# Changing a minibinder against a Muldoonvirus DUF7320 protein

The target is a DUF7320 domain-containing protein from Muldoonvirus.

Target sequence: MITDKSFTIEEFAQKSNQLIQEVVKRMNERNERVTIQVERTGFAQYDIIAQEQGFTYGVTISRQKDGRVTTNRFYGA

Starting binder sequence: SSAKKELEKILKNFPELSDSMRKKLRKIVKEVMRRIKKGEKLSEKKIKKIINKILAEPGPNDEFDDMPPLKTVANLIFKLVKLLQSQQ

Folding the sequences together gives this model.
């Protein structure tokens, strides 16, 4: 997902909290008793990570240089 | 039997998988077998990179719609990697 709107740093703080909550909710709907970690991985970047038996599912939330916000999923087998 | 037939045997043990996830798994086998038939040698790490790339493709309705339970995916991926390694 990528937004059309450019977010200020302050707007990103609020937007990222909303997106983190949504991602955590969806991970919990699919994965009872799985540890979900939220990590700040950069000035304007968060990783939300669920792991099971060495397998990783994650989502990265980022503010781009132009202020647009992205979410990208990744897998780690 | 072909790698495709072996994949279908594995999938029988995972009835909870969505049609979207099954399609991605078939795509993974097809892509890996294409490379093997061309003579490419694929390490476990390289097979896992192909798996991760195809699994990360968005679902038909929502980019999260085809996320299966992680326990299911972990067990499946272990078996899939072993199957694909055995084809070289």
């Amino acid at each position: 997902m990528i937004t059309d709107k450019s977010f200020t740093i302050e707007e990103f703080a609020q937007k990222s909290n909303q997106l983190i909550q949504e991602v955590v909710k969806r991970m919990n709907e699919r994965n009872e008793r799985v540890t979900i970690q939220v990590e700040r991985t950069g000035f304007a970047q968060y990783d939300i990570i669920a792991q099971e038996q060495g397998f990783t599912y994650g989502v990265t939330i980022s503010r781009q240089k132009d202020g647009r916000v992205t979410t990208n999923r990744f897998y780690g087998a | 039997s072909s790698a495709k037939k072996e994949l279908e045997k594995i999938l029988k043990n995972f009835p909870e998988l969505s049609d979207s996830m099954r399609k991605k798994l078939r795509k993974i086998v097809k892509e890996v077998m294409r490379r093997i038939k061309k003579g490419e040698k694929l390490s476990e790490k390289k097979i896992k990179k192909i798996i991760n790339k195809i699994l990360a493709e968005p679902g038909p309705n929502d980019e999260f719609d085809d996320m299966p339970p992680l326990k299911t995916v972990a067990n499946l991926i272990f078996k899939l990697v072993k199957l694909l390694q055995s084809q070289q």

All structures and outcomes here are model predictions, and none has been checked by experiment.

## Round 1: Lys48Arg + Leu70Pro

Is Lys48Arg + Leu70Pro expected to increase the affinity of the starting binder, our first template?

No, a decrease is expected, and the template stays. Originally, Lys48 in binder helix 3 touches target Ala77, while Leu70 in binder helix 4 packs against target Ala50, Gln51, Glu52 and Phe55. The variant cannot be placed reliably on the target. Proline may distort the helix, but the two changes are not separated here.

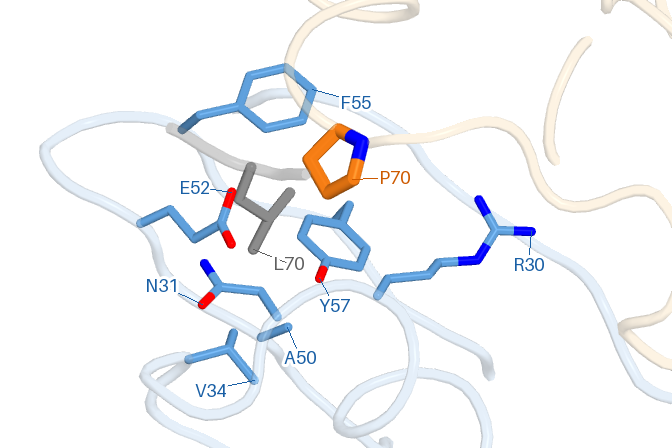
Leu70Pro near target Asn31, Glu52 and Phe55, with the old side chain gray, the new one orange and target residues blue. Only one of the repeated predictions is pictured each time, with dashes for its possible hydrogen bonds; the discussion ignores those that don't recur across predictions.

## Round 2: Lys48Arg + Asp65Leu + Met67Phe

What is the verdict on Lys48Arg + Asp65Leu + Met67Phe: a help, a hindrance, or neither?

A predicted help, and this becomes the template. The binder shifts, and its Arg48 hydrogen-bonds to the backbone of target Gln53 and rests on Gly54 and Phe55. In the binder loop, Asp65 only grazes the target, whereas Leu65 lies against target Glu22, Val23 and Arg26. Phe67 keeps methionine's contacts with target Met27, Arg30 and Tyr57 and adds Val23, Arg26, Val59 and Arg73. Fuller coverage of this largely hydrophobic patch plausibly helps, though no single change can be credited.

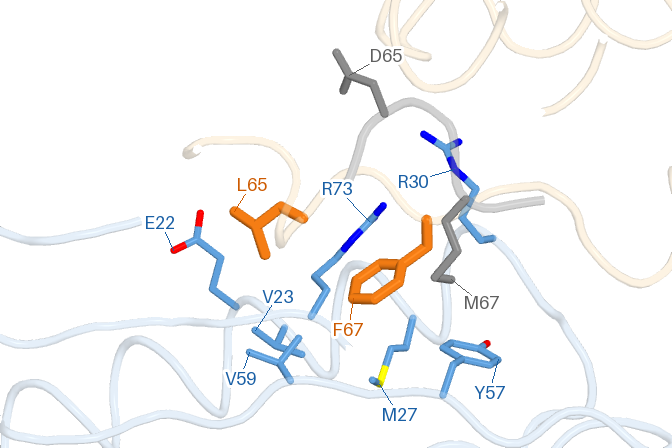
Met67Phe and Asp65Leu beside target Val23, Met27, Tyr57 and Val59.

## Round 3: Lys71Gln + Ala74Trp

Is the Lys71Gln + Ala74Trp variant predicted to bind more strongly?

Yes, it appears to, and both helix 4 changes join the template. Binder Lys71 leans on target Gln53, while Gln71 makes a backbone hydrogen bond to target Glu52. Binder Ala74 touches only target Phe55, but tryptophan also reaches Gln53. The broad ring may bury more surface, and removing a positive charge near target Arg33 could also contribute.

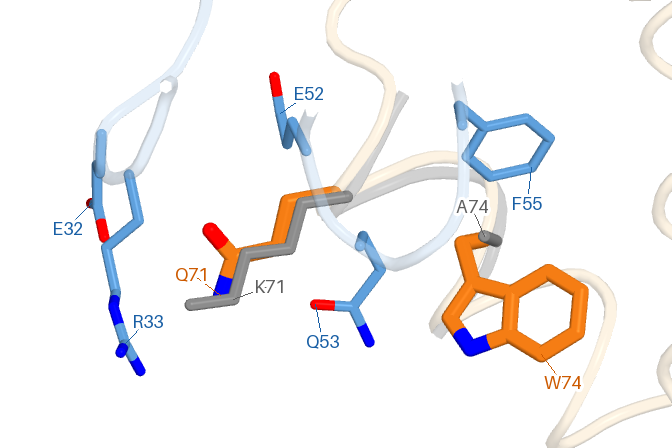
Lys71Gln and Ala74Trp near target Arg33, Glu52, Gln53 and Phe55.

## Round 4: Ile51Phe

Suppose Ile51Phe were present. Would the binder become poorer?

Yes, it is predicted to be poorer, so Ile51 stays. Either side chain in binder helix 3 packs against target Phe55, but with phenylalanine, binder Arg48 loses its hold on target Gln53 and Gly54. The ring may be too bulky for this spot.

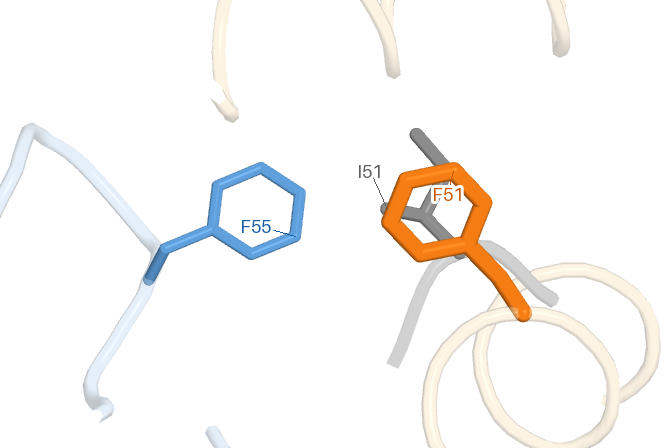
Ile51Phe beside target Phe55.

## Round 5: Glu16Asp + Asn52Ala

What is the expected affinity change for Glu16Asp + Asn52Ala?

An increase is expected, and the pair enters the template. Binder loop residue Glu16 forms a salt bridge with target Arg30, while the shorter aspartate pairs with both Arg26 and Arg30. In binder helix 3, Asn52 touches target Phe55, whereas alanine sits against Tyr75 and Gly76. Better charge pairing or a snugger helix could explain the gain.

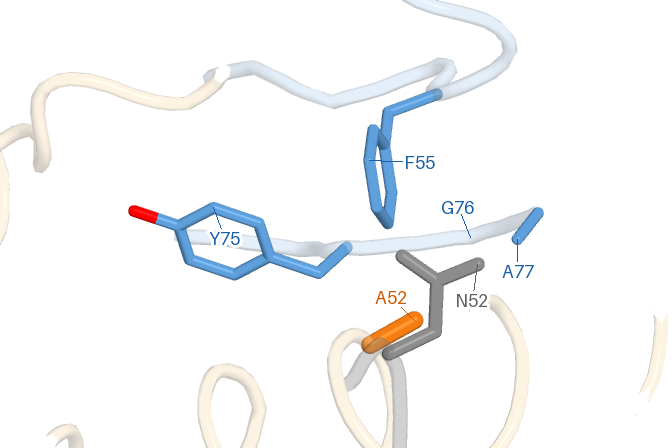
Asn52Ala near target Phe55, Tyr75 and Gly76.

## Round 6: Ile51Leu + Glu63Gln + Phe64Thr

What is the net effect of giving the template Ile51Leu + Glu63Gln + Phe64Thr?

A large predicted loss in binding, and none is kept. Binder Leu51 still touches target Phe55. In the binder loop, neutral Gln63 loses glutamate's salt bridge to target Arg73. Thr64 gives up phenylalanine's contacts with target Met1, Leu19 and Val23, retaining Val59 and Thr71 and hydrogen-bonding to the latter. Which difference matters is unresolved.

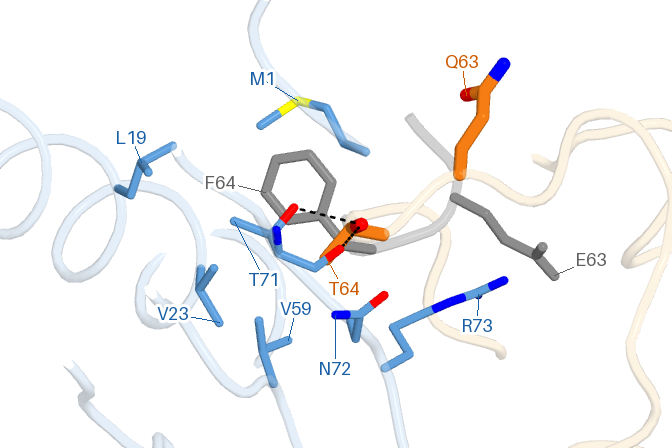
Phe64Thr and Glu63Gln near target Val59, Thr71 and Arg73.

## Round 7: Ile51His + Ala52Leu

Is Ile51His + Ala52Leu expected to increase affinity?

No, a decrease is expected, and the template stands. Binder His51 keeps the contact with target Phe55, and Leu52 adds Phe55 to alanine's partners, target Tyr75 and Gly76. Binder Glu63 loses its salt bridge to target Arg73. Histidine may be too polar here, or leucine too large.

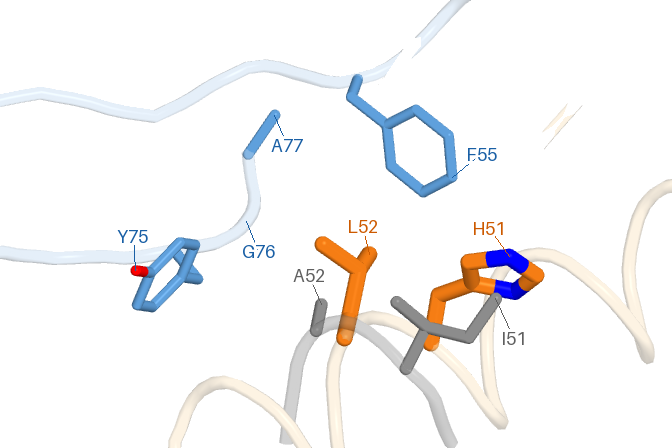
Ala52Leu and Ile51His beside target Phe55, Tyr75 and Gly76.

## Round 8: Leu70Pro

Is Leu70Pro alone a help, a hindrance, or neither?

A major hindrance in the prediction, so leucine remains. Binder Leu70 packs against target Phe55 and Tyr57, and with proline no dependable binding arrangement emerges. Losing leucine's hydrophobic reach and constraining the helix backbone are both plausible causes. Proline could therefore account for round 1 as well.

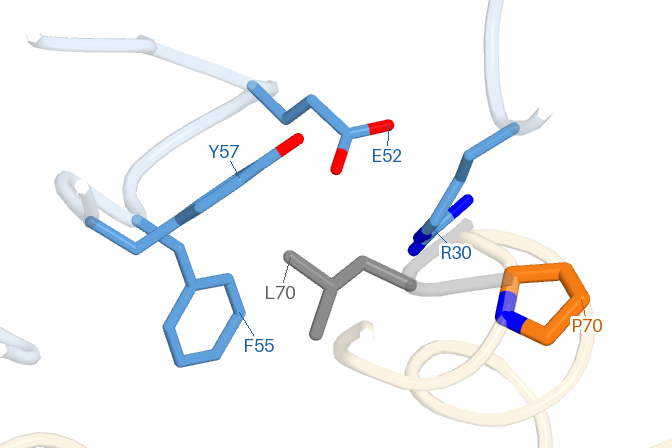
Leu70Pro near target Phe55 and Tyr57.

## Round 9: Phe64Gly

Is the Phe64Gly variant predicted to bind more strongly?

Yes, it appears stronger and becomes the template. Binder Phe64 packs against target Met1, Leu19, Val23, Val59 and Thr71, while glycine merely brushes Arg73. Binder Leu65 gains a backbone hydrogen bond to target Arg26, but Glu63 loses its bonds to target Arg73. These contacts do not explain the gain; perhaps the loop settles more easily.

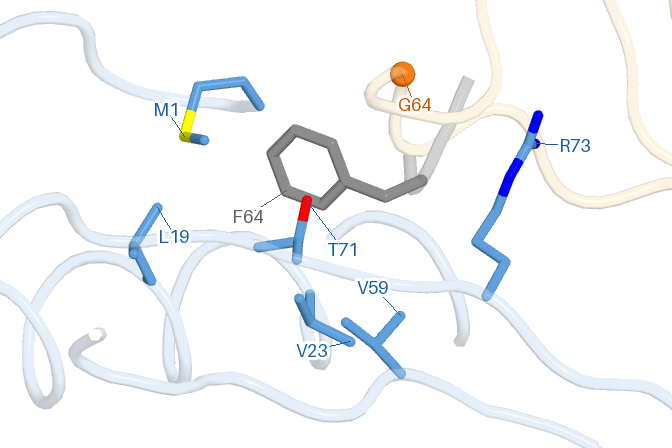
Phe64Gly near target Met1, Leu19, Val23, Val59 and Thr71.

## Round 10: Ala52Gln + Asn61Tyr

Suppose Ala52Gln + Asn61Tyr were present. Would the binder become poorer?

Yes, far poorer by prediction, and neither is adopted. Binder Gln52 trades alanine's contact with target Gly76 for Phe55. In the binder loop, Asn61 skims target Arg73, and tyrosine finds no lasting partner. A long polar side chain may fit badly at 52, though the tyrosine could share the blame.

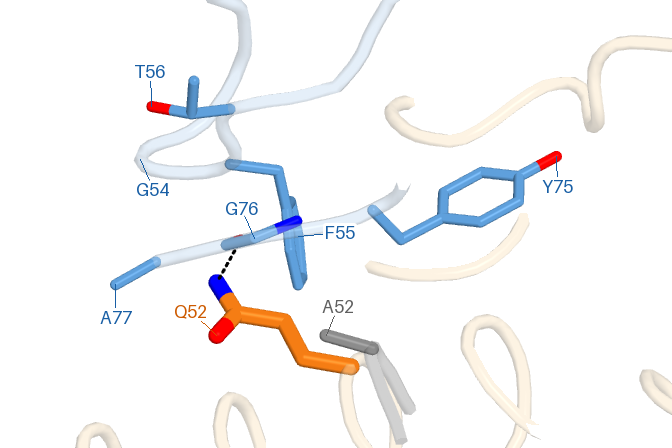
Ala52Gln near target Phe55, Tyr75 and Gly76.

## Round 11: Leu55Ile

What is the expected affinity change for Leu55Ile?

A large decrease is expected, so Leu55 stays in binder helix 3. Both isomers touch target Tyr75, but with isoleucine, binder Trp74 loses contact with target Phe55. Branching close to the backbone may disturb how the binder's helices sit, which suggests that shape matters as well as hydrophobicity.

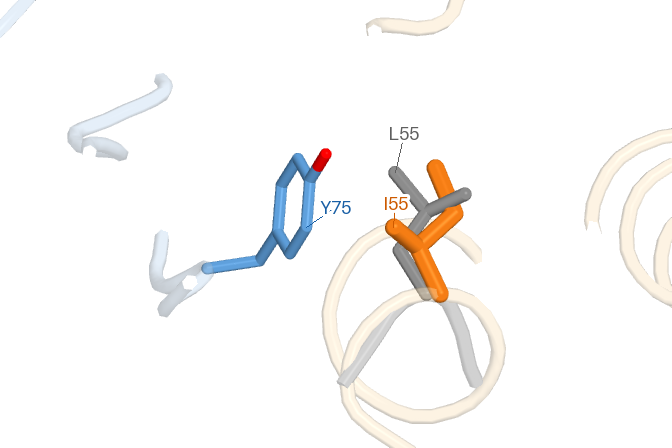
Leu55Ile beside target Tyr75.

## Round 12: Ala52Asn + Gln71Leu

What is the net effect of Ala52Asn + Gln71Leu on binding?

A large predicted loss, leaving the template unchanged. Binder Asn52 keeps alanine's contact with target Gly76 and adds Phe55. Binder Leu71 touches target Gln53, as glutamine does, and makes a backbone hydrogen bond to Glu52. The contacts offer no clear explanation, although leucine may suit these polar surroundings poorly.

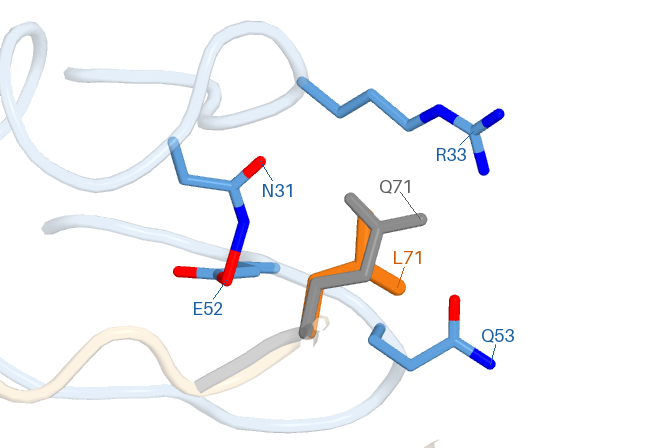
Gln71Leu near target Arg33, Glu52 and Gln53.

## Round 13: Glu63Asp

Is Glu63Asp expected to increase affinity?

No, a decrease is expected, and glutamate is retained. In the binder loop, Glu63 now rests on target Met1, while aspartate hardly reaches Met1 or Thr71. Since the charge is the same, side-chain length probably matters.

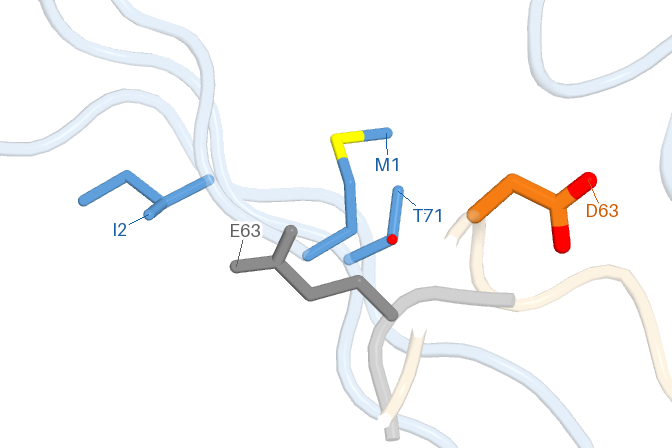
Glu63Asp near target Met1 and Thr71.

## Round 14: Arg48Leu + Phe67Leu

Would Arg48Leu + Phe67Leu be a help, a hindrance, or neither?

A severe predicted hindrance, and both are dropped. Binder Leu48 still touches target Gly54 and Phe55 but cannot make arginine's hydrogen bond to the Gln53 backbone. Binder Leu67 keeps target Arg26, Met27 and Arg30 and gains Arg73, but loses Val23, Tyr57 and Val59. Either the missing bond or the thinner hydrophobic packing could be costly.

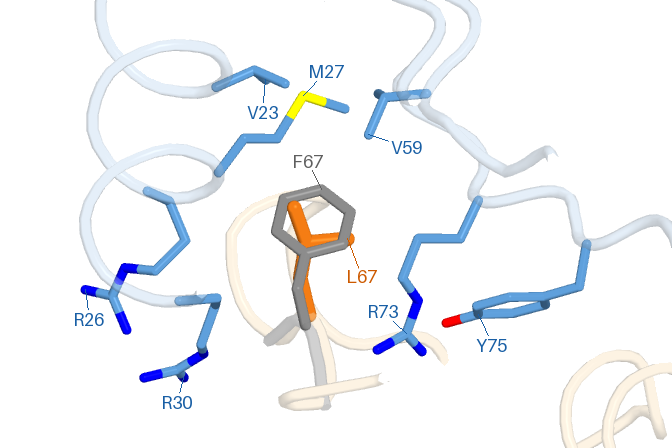
Phe67Leu near target Val23, Arg26, Met27 and Val59.

## Round 15: Gly64Asn + Gln71Glu

Is the Gly64Asn + Gln71Glu variant predicted to bind more strongly?

Yes, it appears to, and it becomes the template. Binder Gly64 scarcely meets the target, and asparagine makes no persistent contact. Binder Glu71 keeps glutamine's contact with target Gln53 and adds a salt bridge to Arg33 and a backbone hydrogen bond to Glu52. The charge pair is a plausible source of the gain, though it is not tested alone.

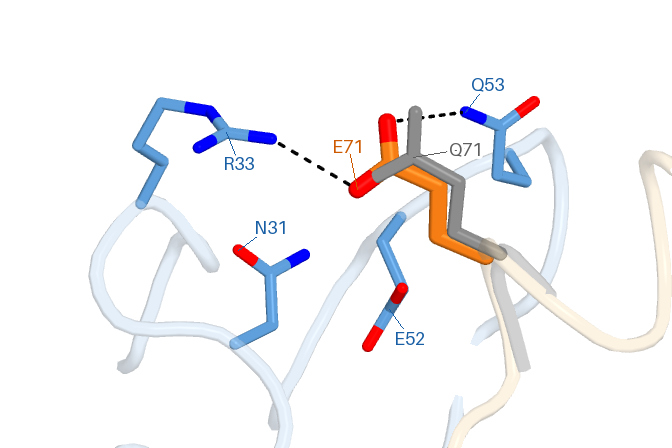
Gln71Glu beside target Arg33, Glu52 and Gln53.

## Round 16: Arg48Ser

Suppose Arg48Ser were present. Would the binder become poorer?

Yes, much poorer according to the prediction, so arginine stays. Binder Ser48 touches target Phe55 but loses the Gly54 contact and the hydrogen bond to the Gln53 backbone. Serine is probably too short, and together with round 14 this suggests that both reach and hydrogen bonding count.

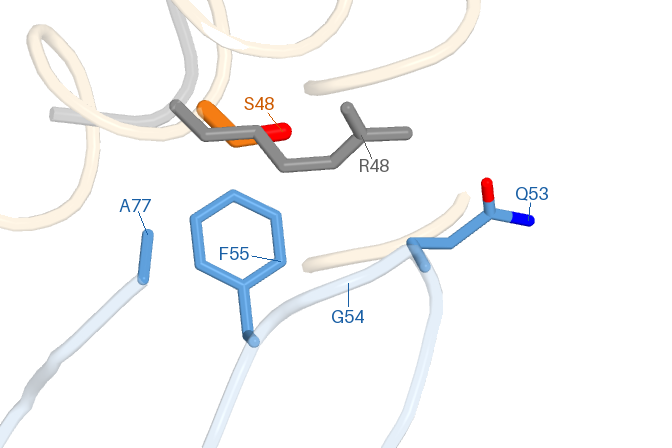
Arg48Ser near target Gln53, Gly54 and Phe55.

## Round 17: Leu55Ala + Phe67Tyr

What is the expected affinity change for Leu55Ala + Phe67Tyr?

A large decrease is expected, and the template holds. Binder Leu55 normally meets target Tyr75, and Phe67 covers target Val23, Arg26, Met27, Tyr57 and Val59, but the variant has no trustworthy placement. Alanine may leave a gap, or tyrosine may push a hydroxyl into a hydrophobic patch.

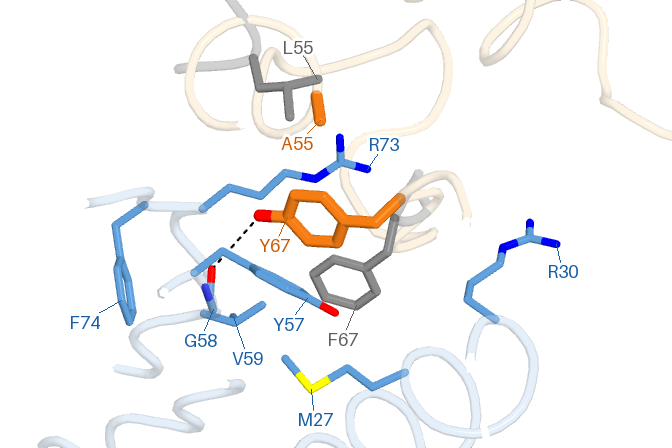
Phe67Tyr and Leu55Ala, with target Met27, Tyr57 and Val59.

## Round 18: Ala56Asn

What is the net effect of Ala56Asn on binding?

No net effect is predicted, so alanine stays. At this helix 3 position, binder Ala56 only grazes target Tyr75, while asparagine packs against it and hydrogen-bonds to its backbone. Binder Ala52 loses contact with target Phe55, which may offset the new bond.

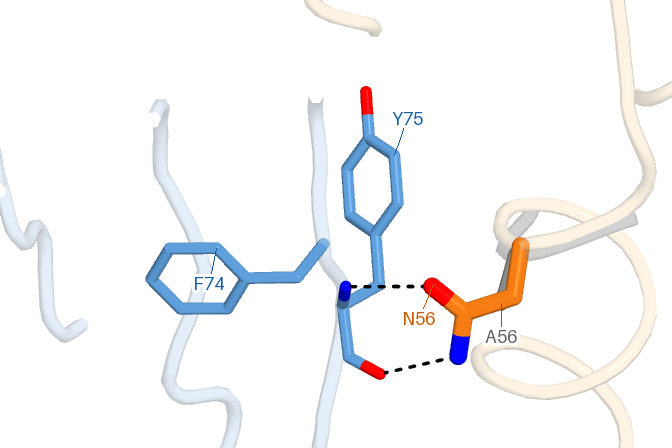
Ala56Asn beside target Phe74 and Tyr75.

## The resulting design

The best design is the round 15 template, which has a confidently modelled interface and is predicted to bind far better than the start. It carries Glu16Asp + Lys48Arg + Asn52Ala + Phe64Asn + Asp65Leu + Met67Phe + Lys71Glu + Ala74Trp.

Final binder sequence: SSAKKELEKILKNFPDLSDSMRKKLRKIVKEVMRRIKKGEKLSEKKIRKIIAKILAEPGPNDENLDFPPLETVWNLIFKLVKLLQSQQ

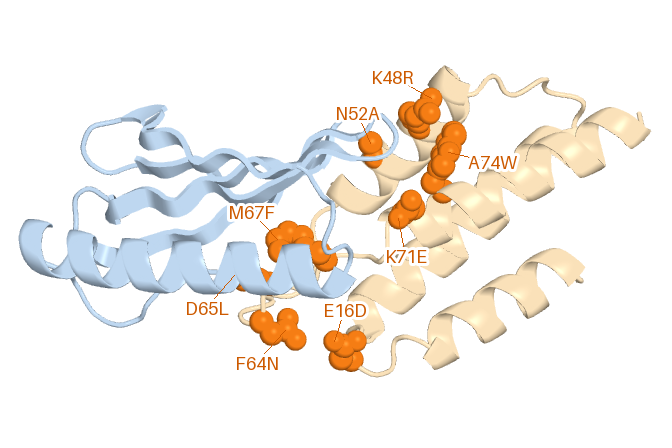
The final complex, with the target pale blue, the binder pale orange and side chains that differ from the start as orange spheres.

## What this target wants from a binder

The predictions favor hydrophobic cover for two neighboring areas. Binder Ile51, Leu70 and Trp74 gather around target Phe55, while binder Phe67 spans target Val23, Met27, Tyr57 and Val59, with binder Leu65 alongside. Against target Tyr75 and Gly76, they favor leucine at binder position 55 and a small alanine at 52.

Around these areas, the favored design uses binder Arg48 to reach the backbone of target Gln53, and acidic side chains to meet target arginines: binder Asp16 and Asp66 for Arg30, and binder Glu71 for Arg33. Binder position 64 needs no large hydrophobic group.

Taken singly, the changes to avoid in the binder are proline at 70, isoleucine at 55, serine at 48, phenylalanine at 51 and aspartate at 63. Larger residues at 52 and replacements for Phe67 also fare poorly in the predictions, though only in combination with other changes.